Biochemist: A phenylalanine sits between a tyrosine and a proline on one strand of our target, a DUF4286 family protein from Aquirufa. These are the sequences.

Target: MIQYNISLFIEPSITETALRALKTIIMPEIEKQAFIDQIHLFEISSHQEPDSNGYSLQCWLPEFEEGHKEFIEGVVSGFFQKEFANQYVYFPSQLKRV

Starting minibinder: MSLSSLSSSRFWLRLRGRAVLRNRKGGTEVYDFIADNNRAVTSAEAEKLVEGFLDGVEDTLASEEEEEDATVSITFTVELEEAD

Structural biologist: All structures and binding effects here come from computation, not measurement. Mutations are always in the binder, and the residues it contacts are the target's.

Biochemist: What do F33Q, in the second strand, and L49V, in the helix, do?

Structural biologist: The starting design cannot be placed reliably, so neither old residue has known contacts. Predicted affinity is lower. The mutant's placement is also uncertain, leaving the drop unexplained.

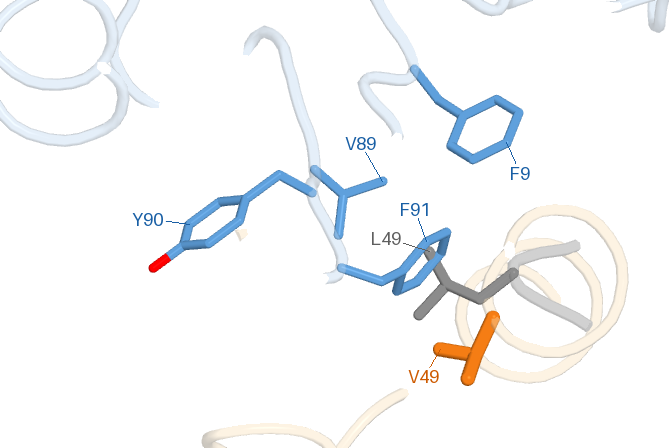
L49V near target Phe9, Val89 and Phe91, with the old side chain gray, the new one orange and target residues blue. Each close-up shows one of several predicted models, with close polar atoms joined by dashes; only those that persist from model to model count as bonds in the text.

Biochemist: And Y31D, in that strand, with N38M, in a loop?

Structural biologist: Again the original contacts are unknown. This pair lowers predicted affinity, with no dependable pose to show why.

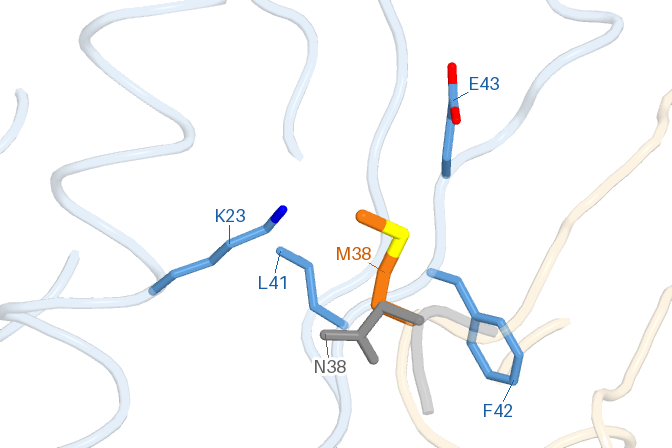
N38M near target Lys23, Phe42 and Glu43, with the old binder superimposed on the new pose.

Biochemist: What about A35G, in the second strand, with T60S, in the helix?

Structural biologist: Neither has defined partners beforehand. Predicted affinity is higher, making this the incumbent, the design to beat. A credible pose emerges: Ser60 hydrogen-bonds to target Gln3 and Gln58, while Gly35 grazes Phe91, Pro92 and Ser93. Smaller side chains may let the surfaces meet.

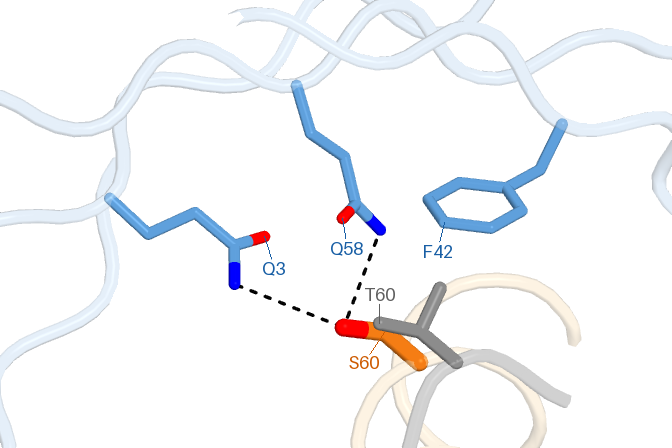
T60S beside target Gln3, Phe42 and Gln58.

Biochemist: Next, L13Q and D32E?

Structural biologist: Leu13, in the first strand, rests on target Phe91. Asp32 pairs its backbone with Lys96 and touches Val98. Predicted affinity is far lower, and the pose becomes unreliable. A polar amide probably suits the aromatic ring poorly, though either mutation could be responsible.

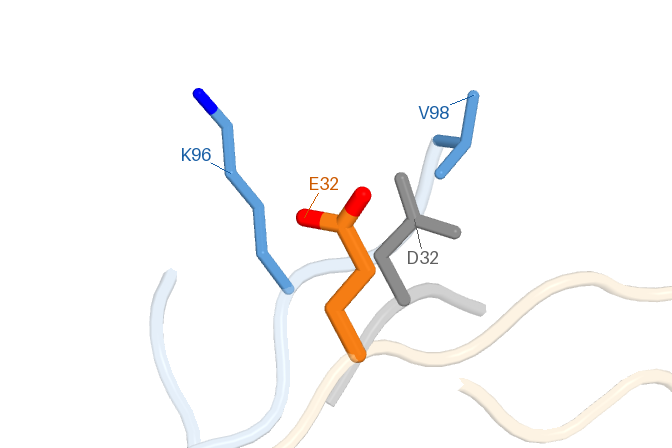
D32E near target Lys96 and Val98, with the mutant superimposed on the earlier pose.

Biochemist: Suppose Y31D comes with N38D?

Structural biologist: Tyr31 lies against target Arg97, and Asn38 hydrogen-bonds to Glu73. The mutant has much lower predicted affinity and no trustworthy placement. Removing the ring may cost packing, and Asp38 might repel Glu73.

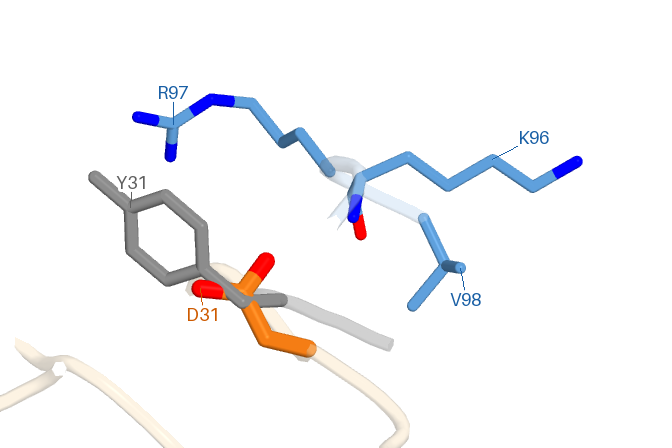
Y31D beside target Lys96, Arg97 and Val98.

Biochemist: How about V30P with D32K?

Structural biologist: Val30 and Asp32 pair backbones with target Val98 and Lys96, respectively, and both touch Val98. Predicted affinity is lower, with the docking now uncertain. Proline lacks the amide hydrogen used in strand pairing, which is one plausible cause.

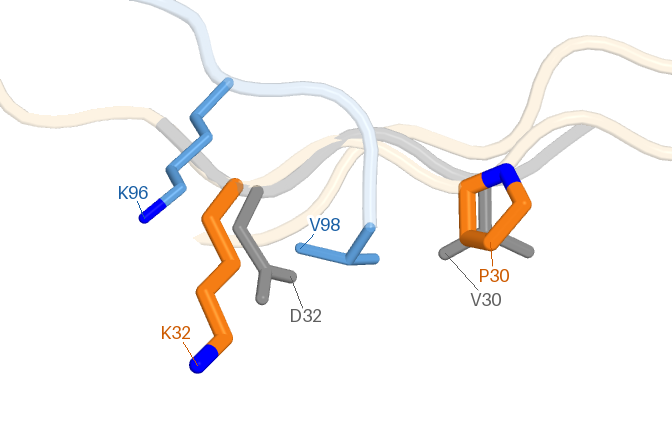
V30P and D32K beside target Lys96 and Val98.

Biochemist: What happens with N38P and F53H?

Structural biologist: Asn38 bonds to target Glu73, while Phe53, in the helix, leans on Phe91 and Ser93. Predicted affinity is far higher, giving a new incumbent. Pro38 sits against Tyr90 and Pro92. His53 contacts Phe91 and hydrogen-bonds to Ser7 and Ser93, so a polar ring seems suited to this mixed patch, though the mutations share the credit. Binder Ile34 also gains packing on Gln94, and Asp59 a bond to Ser45.

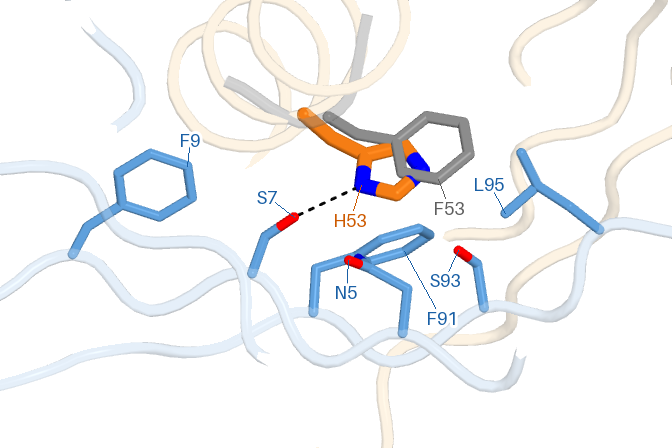
F53H among target Ser7, Phe91 and Ser93.

Biochemist: And L13W with D32Q?

Structural biologist: Leu13 covers target Phe91, and Asp32 meets Lys96 and Val98. Here predicted affinity is much lower, and no clear pose survives. Tryptophan may be too bulky, or a longer side chain at 32 may disturb the pairing.

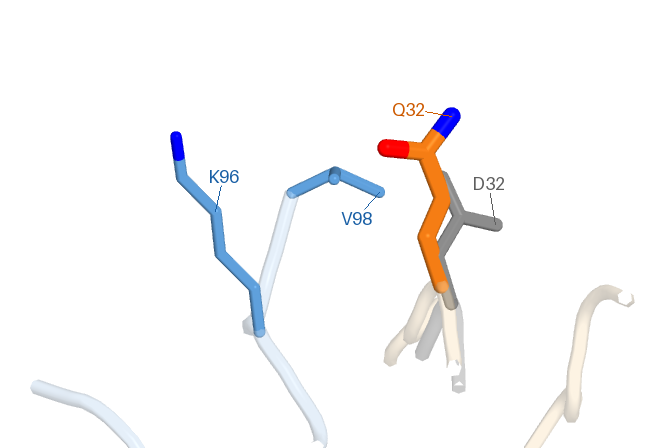
D32Q beside target Lys96 and Val98.

Biochemist: What of L15E and I34L?

Structural biologist: Leu15, in the first strand, also touches target Phe91; Ile34 lies against Gln94 and pairs backbones with it. The result is far lower predicted affinity and a doubtful pose. Burying a charge against Phe91 is probably costly, and leucine favors strands less than isoleucine does.

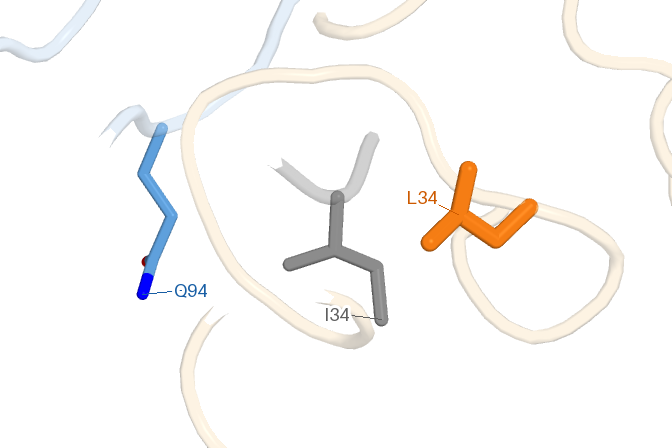
I34L near target Gln94, with the mutant superimposed on the earlier pose.

Biochemist: Now N37S and S60V?

Structural biologist: Asn37, in the loop, touches target Phe91, and Ser60 bonds to Gln58. With higher predicted affinity, this becomes the incumbent. Ser37 keeps the Phe91 contact, although binder Pro38 loses Pro92. Val60 trades the hydrogen bond for packing against Phe42, suggesting that a small nonpolar group fits there.

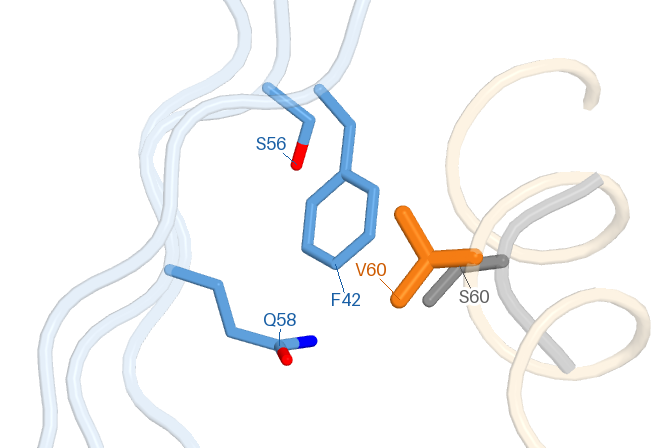
S60V beside target Phe42, Ser56 and Gln58.

Biochemist: What do D59A and L61Y do in the helix?

Structural biologist: Asp59 hydrogen-bonds to target Ser45 and Ser46; Leu61 has no consistent partner. Predicted affinity comes out lower. Tyr61 bonds to Gln3 and meets Leu95, but Ala59 only brushes Ser46, and binder Ser37 leaves Phe91 as Leu49 reaches it. Reduced contact with the target's serine loop may outweigh the gains.

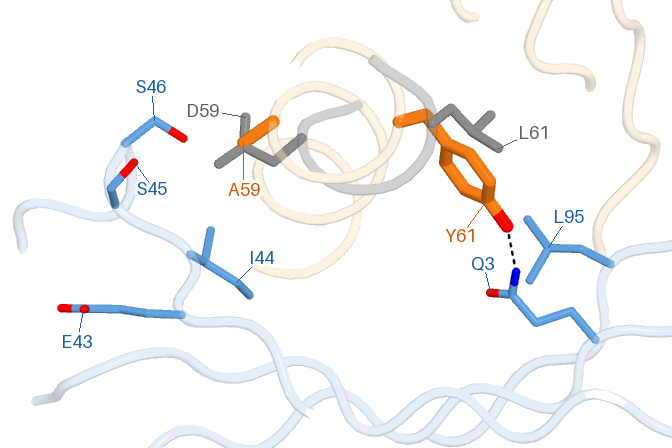
D59A and L61Y near target Gln3, Ser45, Ser46 and Leu95.

Biochemist: And L49M with G52W?

Structural biologist: Leu49 nestles against target Phe9 and Val89, while Gly52 skims Phe9, Ile44 and His47. Predicted affinity is about unchanged, so the incumbent stays. Met49 moves to Phe91, and Trp52 lies against Phe9, His47 and Glu49. Binder Ser37 loses Phe91, so gains and losses may cancel.

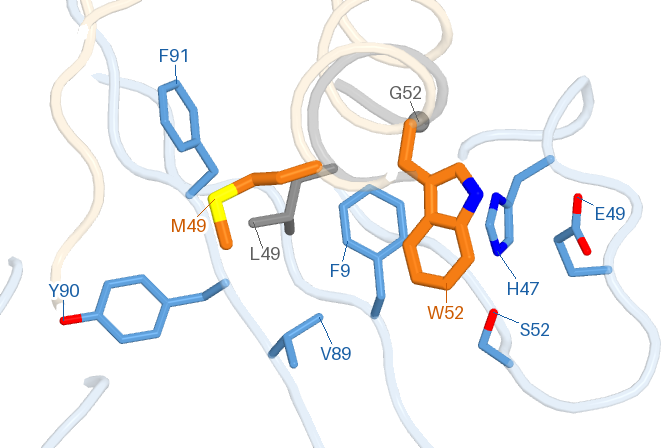
L49M and G52W near target Phe9, His47, Glu49 and Phe91.

Biochemist: How do V57L and E64Q fare?

Structural biologist: Both sit in the helix, Val57 just reaching target Leu95, and Glu64 grazing Gln3, Gln58 and Trp60. Predicted affinity is higher, and the mutant takes over as incumbent. Leu57 contacts Asn5 and Leu95, perhaps filling a gap, while Gln64 hydrogen-bonds to Gln3. Binder Tyr31 also reaches Leu95, and His53 bonds to the Phe91 backbone.

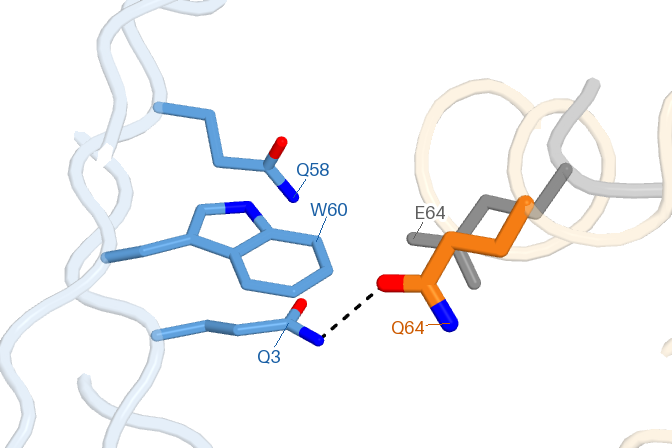
E64Q beside target Gln3, Gln58 and Trp60.

Biochemist: What about L15V and D59I?

Structural biologist: Leu15 touches target Phe91, and Asp59 bonds to the Ser45 backbone. Predicted affinity holds roughly level, and neither mutation is kept. Val15 retains Phe91, although binder His53 loses its bond to that residue's backbone. Ile59 settles against Ile44, so nonpolar contact may substitute for bonding to this loop.

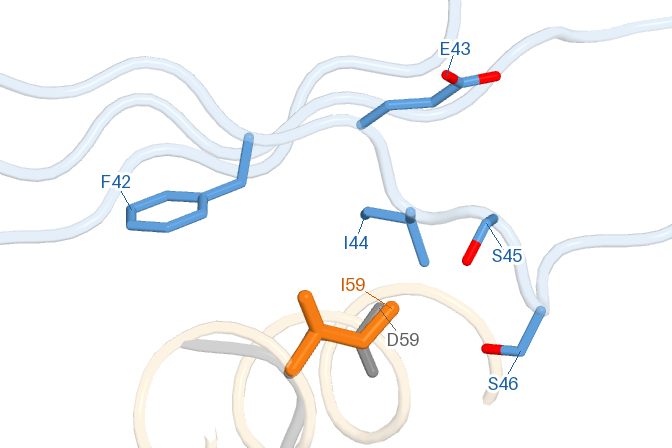
D59I beside target Ile44, Ser45 and Ser46.

Biochemist: And L15I with Y31E?

Structural biologist: Leu15 meets target Phe91; Tyr31 spans Leu95 and Arg97. Together they give lower predicted affinity. Ile15 still touches Phe91. Glu31 forms a salt bridge with Arg97 but gives up Leu95, and binder His53 loses several contacts. Charge pairing apparently cannot make up for the lost packing.

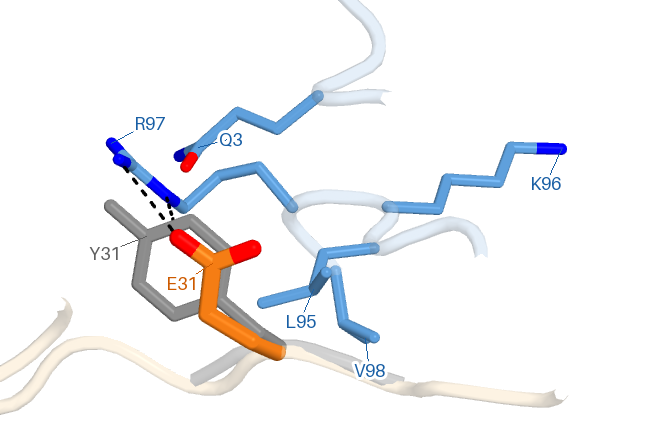
Y31E beside target Leu95 and Arg97.

Biochemist: What about Y31H with D32A?

Structural biologist: Tyr31 covers target Leu95 and Arg97, while Asp32 pairs with Lys96 and touches Val98. Predicted affinity is much the same, leaving the incumbent in place. His31 keeps both contacts, and Ala32 keeps the backbone bond but loses Val98. This suggests that a ring matters at 31, while the carboxylate at 32 is dispensable.

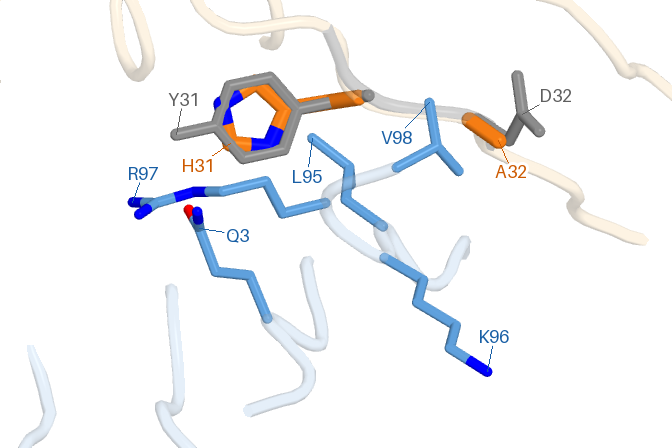
Y31H and D32A beside target Leu95, Lys96, Arg97 and Val98.

Biochemist: Which design is best overall?

Structural biologist: The one carrying A35G, N37S, N38P, F53H, V57L, T60V (by way of serine) and E64Q. Its interface is confidently modelled, and its predicted affinity is far higher than the start's.

Final minibinder: MSLSSLSSSRFWLRLRGRAVLRNRKGGTEVYDFIGDSPRAVTSAEAEKLVEGHLDGLEDVLASQEEEEDATVSITFTVELEEAD

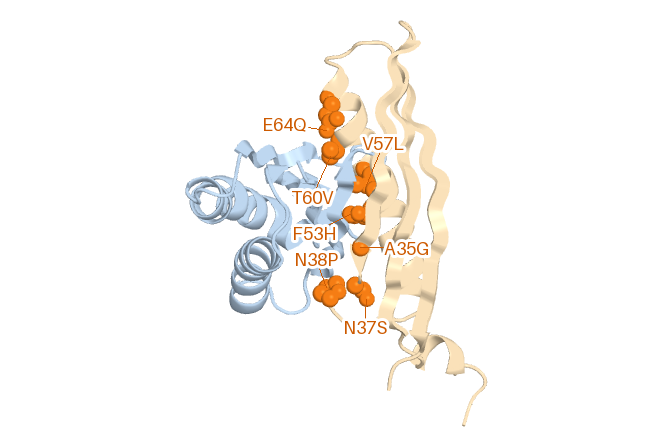
The final complex, with the target pale blue, the binder pale orange and side chains that differ from the start as orange spheres.

Biochemist: So what does this target want from a binder?

Structural biologist: The predictions favor a strand whose positions 30, 32 and 34 pair backbones with target Val98, Lys96 and Gln94, with a ring at 31 across Leu95 and Arg97. Around target Phe91, they favor moderately sized aliphatic residues at 13 and 15, serine at 37, proline at 38 against Tyr90, and histidine at 53 bonding to Ser7 and Ser93. Along the helix, they favor leucine at 57 on Leu95, valine at 60 on Phe42, and glutamine at 64 bonding to Gln3.

Since the mutations come in pairs, individual effects remain inferences. Still, the predictions argue against proline in the pairing strand, acids at 31, longer side chains at 32, glutamine or tryptophan at 13, and a charge at 15 facing target Phe91.